The target is the UPF0125 protein GL2_20610 from Gammaproteobacteria: MTEDKMISVEVVYALPHEQRLMRLLVKQGTTAREALIRSGIPEEYPEVDPDSAKMGIFAQPFGSKGLPPAENYQLQPGDRVEVYRPLIADPKEARKQRAEKAKRLAEKKKDAEGP

The starting binder is a nanobody of 126 residues: QVQLVESGGGLVQAGDSLRLSCAASGRYFSRNDYGWFRQALGKEREFVAVIRADDGSTYYTDSVKGRFTISRDNAKNTVYLQMNSLKPEDTAVYYCARILTEDPESYGDLSFVQYWGQGTQVTVSS

Modelled complex:
Amino acid sequence: MTEDKMISVEVVYALPHEQRLMRLLVKQGTTAREALIRSGIPEEYPEVDPDSAKMGIFAQPFGSKGLPPAENYQLQPGDRVEVYRPLIADPKEARKQRAEKAKRLAEKKKDAEGP
Amino acid sequence: QVQLVESGGGLVQAGDSLRLSCAASGRYFSRNDYGWFRQALGKEREFVAVIRADDGSTYYTDSVKGRFTISRDNAKNTVYLQMNSLKPEDTAVYYCARILTEDPESYGDLSFVQYWGQGTQVTVSS
């Protein structure tokens, strides 16, 4: 089909003092997981694993309370997919995450809006 | 961060061919759409060609159809633009771009370009 319907969606990764919001136009049938991958958020934030990051919509995690997993949730026009910060229970991973967070905050001052 | 590095530009004569290359960094090249844009002196940057990740479909601005071919090599994380039958009006800085839109009607909307390369100059003398 050469005339696929396009839908406008957003992917957001919220940090303590900012959020990273990406607007995409994607084909109908695109999943929430695919939108994360296309958003570029995993390339900017190494702690966000594009294949396993926890995500949700309307403050509801994918894979719970009637929502399919992110890999199977087909986006609807106007959807805003929320990427959750990784849950860290391991003290070693928590220390690593704090170091990466400090680095990202330092880079935030240099980060202009993308071209 | 995704970085895009163009190469292959130069000075040629009308009727000549050039092949531009764009090396993209990162692991997700095969899952993303890329395009070529150009900016002639004193003009706005304009869409030239796009290649989609999902099915390899290609799209071109009217003035280059039949002369330019966009392609990609996922094993090398590289996008190409083969430019044949070059004309003086093709003179411009050519930019590789990673794009957030799958809608061909919006390829000219630069707000959907996520990352730009630094550009490579193509000059076509008559």

Numbering runs sequentially along each chain, with no antibody scheme. The site includes a target strand from M22 to K27, the nearby M6, and a helical surface bearing I37, R38 and E43. In the binder's CDR3 loop, L100 and E102 form backbone hydrogen bonds with target L25. CDR1 lies against the helical surface, and CDR2 sits near target K27. Nothing is measured in a lab: structures are computed, and each effect is judged by how a prediction model rates the interface.

The first design, N32F/F112Y, is predicted to be severely damaging. In the starting binder, N32 of CDR1 only grazes target I37 and R38, while F112 of CDR3 rests on target R23 and L25. The variant cannot be placed reliably on the target, so there are no new contacts to read, and neither change can be singled out. The starting design remains the incumbent, the best so far.

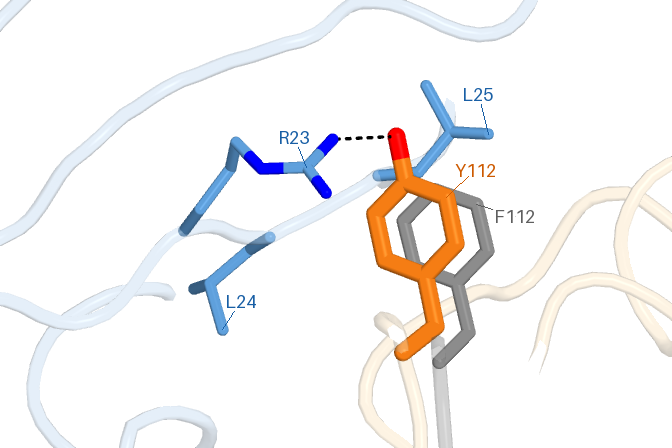
Binder change F112Y beside target R23, L24 and L25, with the old side chain gray, the new one orange and the target residues blue. Each close-up shows one of several predicted models, with close polar atoms joined by dashes; the text follows the consensus of the predictions, so the two can differ.

With N32Q alone, predicted binding is improved. Glutamine carries the same amide as asparagine on a side chain one carbon longer, and it forms a hydrogen bond to the backbone of target I37, probably thanks to that extra reach. Elsewhere, binder L100 meets target M22 and binder S111 bonds to target R23, while binder Q1 loses its backbone bond to target E43. N32Q is carried forward.

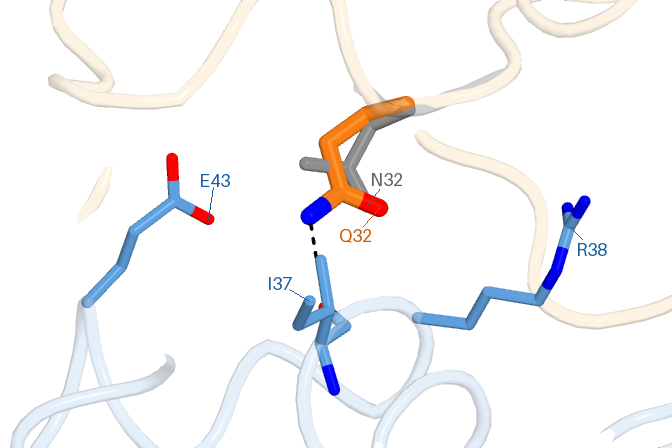
N32Q near target I37, R38 and E43, with the old binder laid onto the new pose.

R31Y/D54S comes out ahead of this incumbent in the prediction. In CDR1, tyrosine keeps the packing against target I37 but gives up arginine's salt bridge to target D51. In CDR2, serine replaces salt bridges to target K27 and R38 with a hydrogen bond to K27.

Neighbouring residues may more than repay these losses: binder R52 and D55 gain salt bridges to target D4 and K27 respectively, and binder Y28 settles against target I37. Y28 does lose a backbone hydrogen bond with target E43, and the recently gained contacts with target M22 and R23 disappear. The credit cannot be divided between the changes, and both join N32Q in the incumbent.

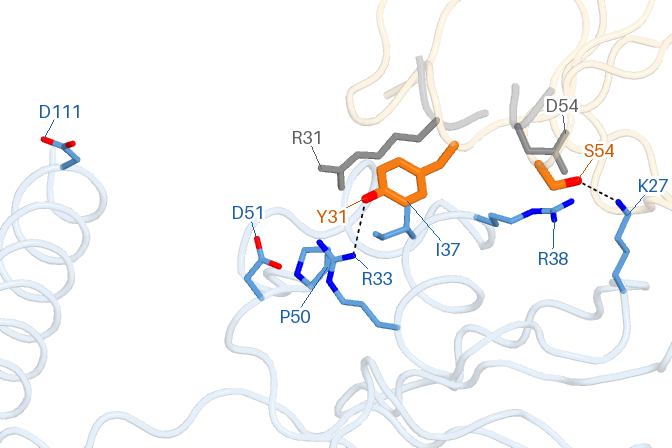
R31Y/D54S among target residues including K27, I37, R38 and D51.

S111Q leaves predicted binding essentially unchanged. This CDR3 position only brushes target R23 with either side chain, so added length finds no firm partner here. The incumbent keeps serine.

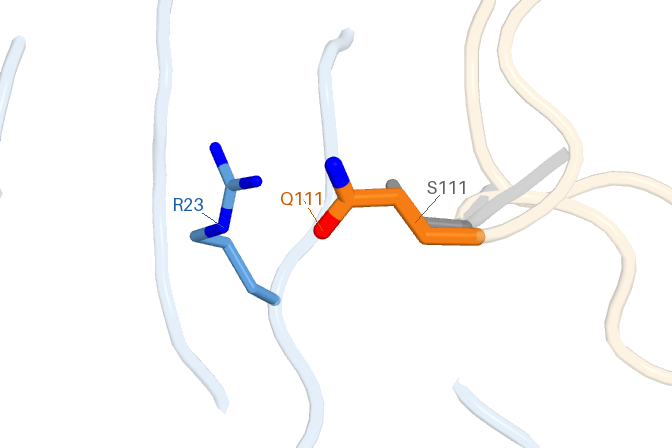
S111Q next to target R23.

For G26R/D103Y, the predicted effect is negative. Binder G26 in CDR1 lies at the edge of target E43, yet arginine makes no lasting contact despite its complementary charge. In CDR3, tyrosine lies against target M6 just as aspartate does. The visible loss is a backbone hydrogen bond between binder R27 and target E43, which hints that replacing the adjacent glycine disturbs the loop, though either change could contribute.

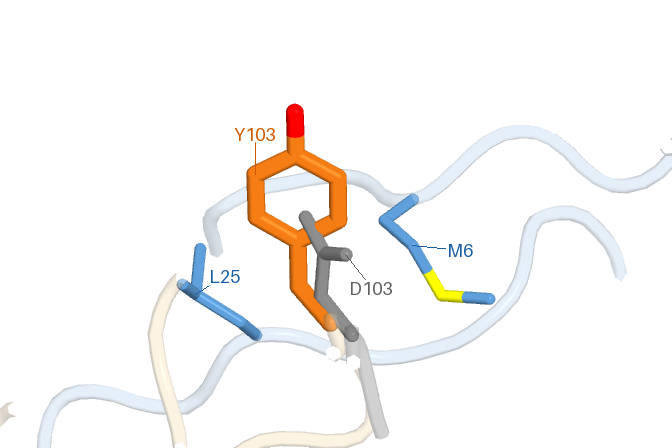
D103Y with target M6 and L25.

Y28M/L100I makes the modelled interaction much weaker. Methionine retains the contacts of binder Y28 with target I37 and P50 and adds one with E43. Isoleucine still touches target L24, but the backbone bond from binder position 100 to target L25 is gone, as is the bond between binder R27 and target E43. Isoleucine branches close to the main chain and may be awkward where the two backbones meet, although its effect cannot be separated from that of Y28M.

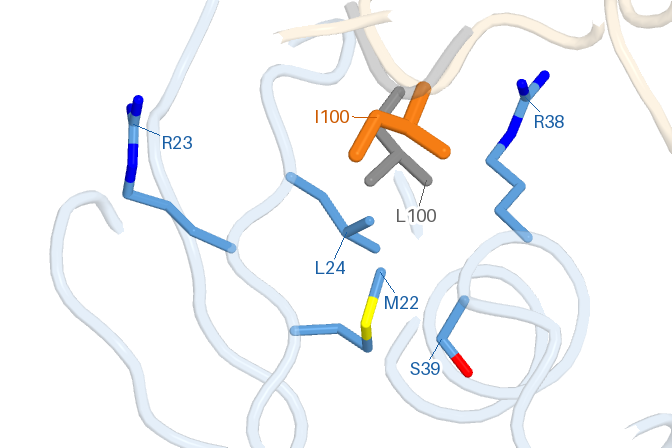
L100I amid target M22, R23, L24, R38 and S39.

Y31T/F112E falls behind in the prediction. Two aromatic contacts fade to glancing ones: binder position 31 with target I37, and binder position 112 with the strand at target R23 and L25. A small threonine and a charged glutamate are plausibly poor covers for these largely nonpolar surfaces. Binder I99 and L100 gain backbone hydrogen bonds with target R38, but the bonds from binder Q32 to target I37 and from binder L100 to target L25 are lost. Neither change is kept.

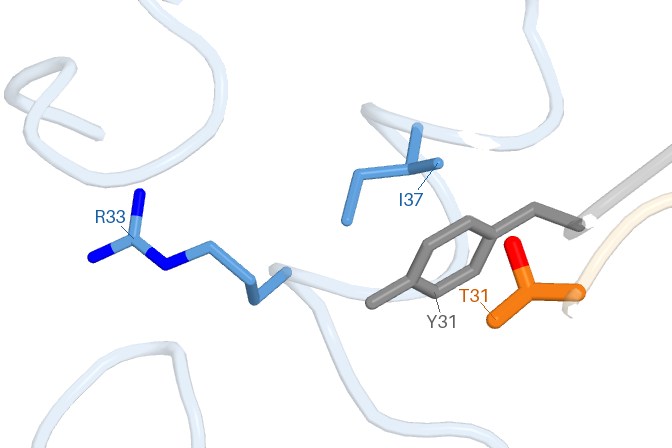
Y31T beside target R33 and I37.

L100G is predicted to be tolerated. Removing the side chain ends its packing against target L24, but the backbone bond to target L25 survives. Other hydrogen bonds shuffle: target E43 pairs with binder Q1 in place of R27, and binder R98 and Q114 reach the backbone of target R38, with Q114 leaving target S39. Set beside the design containing L100I, this suggests that the backbone pairing matters more than the leucine side chain. With no clear gain, leucine stays.

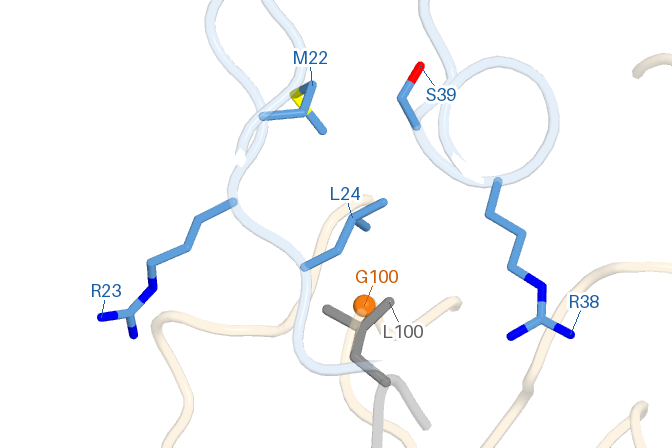
L100G amid target M22, R23, L24, R38 and S39.

G26Y reduces predicted binding. The tyrosine does lie against target E43, but the backbone bond between binder R27 and that glutamate is lost again. Both large replacements for G26 share this loss, so glycine's small size or backbone freedom may help CDR1 take a suitable shape. An added contact need not be a net gain.

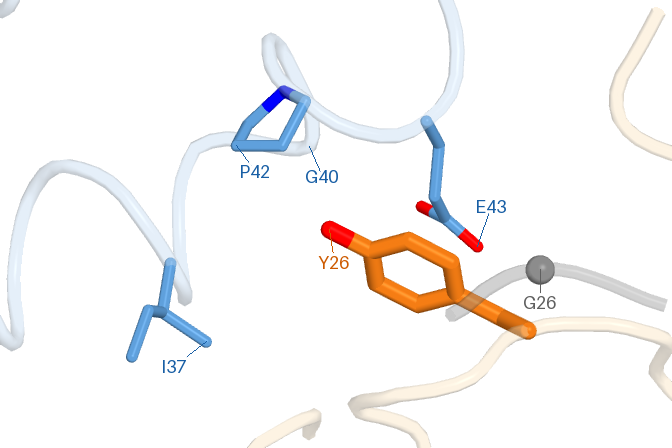
G26Y near target I37, G40, P42 and E43, with the old binder laid onto the new pose.

Y31R/R52L comes out about level in the prediction. Arginine, back at binder position 31, covers target I37 as tyrosine does, presumably with the hydrocarbon part of its side chain. Leucine at binder position 52 gives up the salt bridge to target D4 but also removes a positive charge from beside target K27, and these effects may offset each other. Binder L100 also slips off target L24. The incumbent stands.

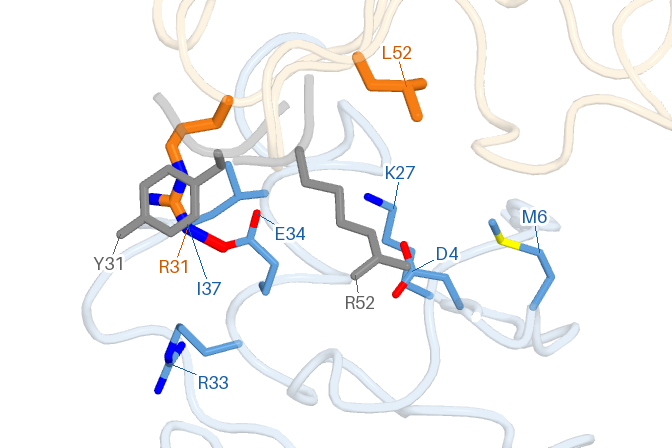
Y31R/R52L with target residues including D4, K27 and I37.

With Y31F/E102N, predicted binding is sharply reduced. The variant has no dependable pose, so any explanation rests on the incumbent. There, binder E102 lies against target M6, V26 and K27, bonds to the backbones of L25 and K27, and forms a salt bridge with R38. Shorter, neutral asparagine cannot supply that bridge, whereas Y31F removes only a hydroxyl from the ring facing target I37. E102N is the likelier cause, but this design does not isolate it.

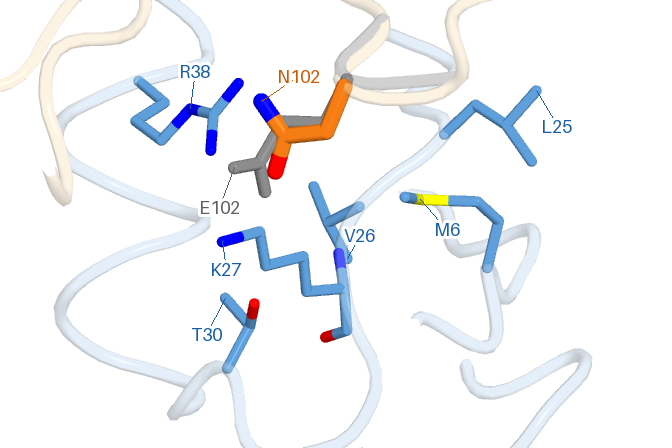
E102N among target M6, L25, V26, K27 and R38, with the variant laid onto the earlier design's pose.

The predicted effect of I99L is neutral. Neither side chain at this CDR3 position holds a contact with the target. The adjacent binder L100 shifts from target L24 to M22 without evident benefit, and the change is not adopted.

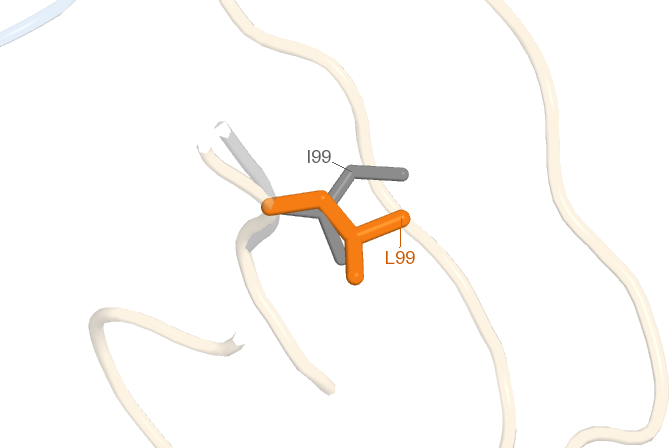
I99L in the binder, with no target residue close enough to be drawn.

A53G/I99L also leaves the modelled interaction about the same. Binder position 53 in CDR2, like position 99, has no stable target partner before or after. Binder Y31 gains a backbone hydrogen bond with target R38 and binder L100 reaches target M22, but these additions do not displace the incumbent.

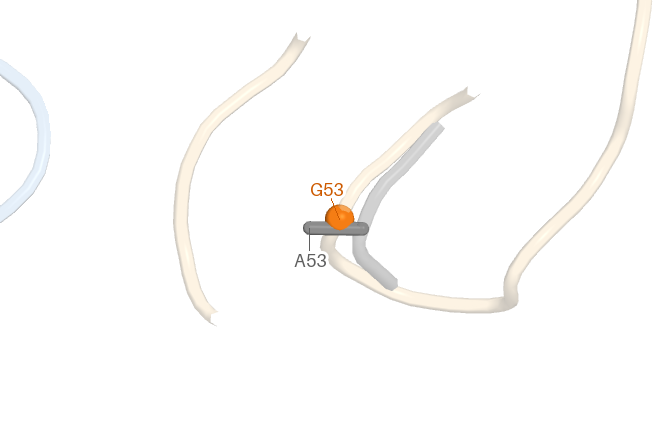
A53G in the binder, with no target residue near enough to show.

Y107F/F112W is predicted to be advantageous. Both changes lie in CDR3, where position 107 makes no sustained target contact with either ring. Tryptophan at position 112 keeps phenylalanine's contacts with target R23 and L25 and extends them to L24. Broader coverage of the strand by the larger ring is the natural explanation, though an indirect contribution from Y107F cannot be excluded. Both changes enter the incumbent.

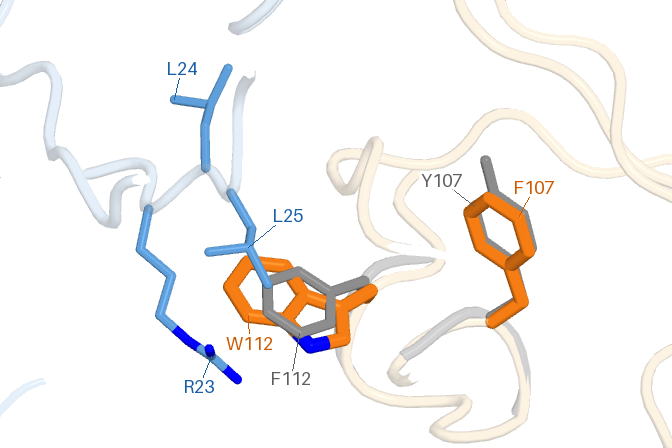
Y107F/F112W with target R23, L24 and L25.

E102W lands far behind the new incumbent in the prediction. Tryptophan merely leans on target L25. Glutamate's hydrogen bonds to the target backbone, its salt bridge to target R38 and its packing against target M6, V26 and K27 all vanish. This single change shows directly how much the prediction depends on position 102, where a bulky ring apparently cannot replace a slender, charged hydrogen bond acceptor.

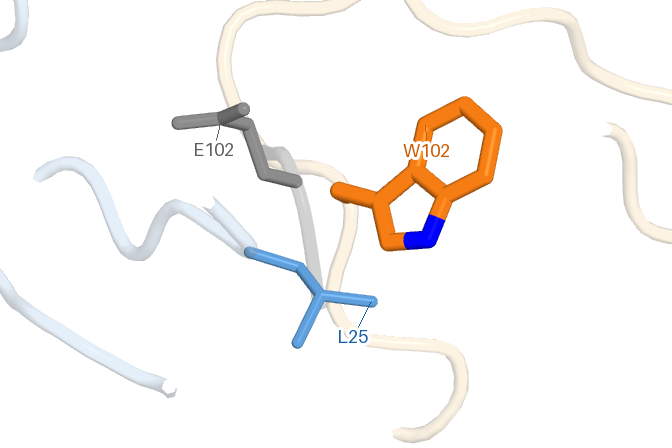
E102W beside target L25, with the old binder laid onto the new pose.

After E105D, predicted binding is about unchanged. This CDR3 residue keeps its charge and has no persistent target contact at either length, so the similar result is unsurprising. The incumbent retains glutamate.

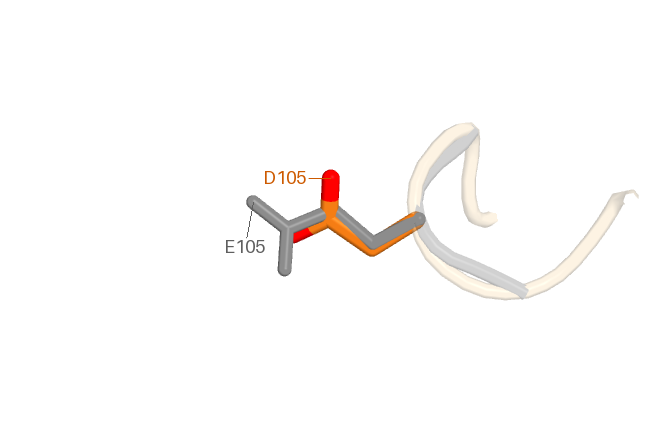
E105D, with the old binder laid onto the new pose and no target residue close enough to be drawn.

R52F/P104A weakens the modelled interaction. Phenylalanine at binder position 52 loses the salt bridge to target D4 and only skims target K27, while alanine loses proline's light touch on target M6. The design containing R52L sheds the same bridge with no net cost, so that loss alone is an incomplete explanation. The ring may fit poorly, or CDR3 may miss proline's rigidity, but the contacts do not decide the matter.

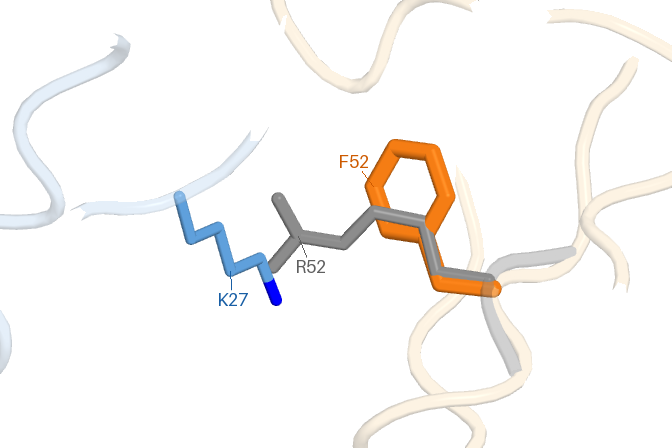
R52F near target K27, with the old binder laid onto the new pose.

The best design overall is therefore R31Y/N32Q/D54S/Y107F/F112W. Its predicted binding is greatly improved over the start, and its interface is modelled with confidence.

Its sequence is: QVQLVESGGGLVQAGDSLRLSCAASGRYFSYQDYGWFRQALGKEREFVAVIRASDGSTYYTDSVKGRFTISRDNAKNTVYLQMNSLKPEDTAVYYCARILTEDPESFGDLSWVQYWGQGTQVTVSS

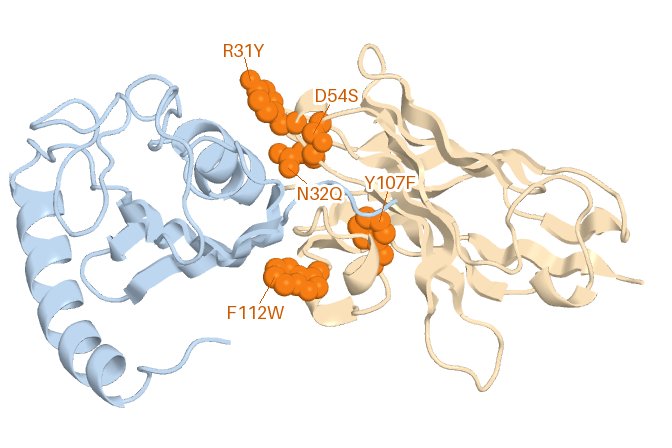
The whole final complex, with the target pale blue, the binder pale orange and the side chains that differ from the start as orange spheres.

Against this target, the predictions favor a CDR3 that pairs its backbone with target L25 through binder positions 100 and 102. Position 102 is best served by glutamate, which links the target strand to target R38. Position 100 accepts leucine or glycine, both of which preserve the pairing. A broad aromatic side chain at binder position 112, tryptophan in the best design, covers target R23 to L25.

On the helical surface, the predictions favor glutamine at binder position 32 to reach the backbone of target I37, the only gain traced to a single change. Target I37 is also covered by binder Y28 and by tyrosine or arginine at position 31. Binder D33 and R98 form salt bridges with target R38 and E43 respectively, though neither is tested by substitution. In CDR2, the favored arrangement offers target K27 a serine at position 54 and an aspartate at 55.

The predictions argue against replacing binder E102 or putting a large side chain at G26. They also disfavor N32F/F112Y, Y28M/L100I, Y31T/F112E and R52F/P104A, although each of these warnings applies to the pair. The changes tried at binder positions 53, 99, 105 and 111, which have little or no contact with the target, offer no predicted benefit.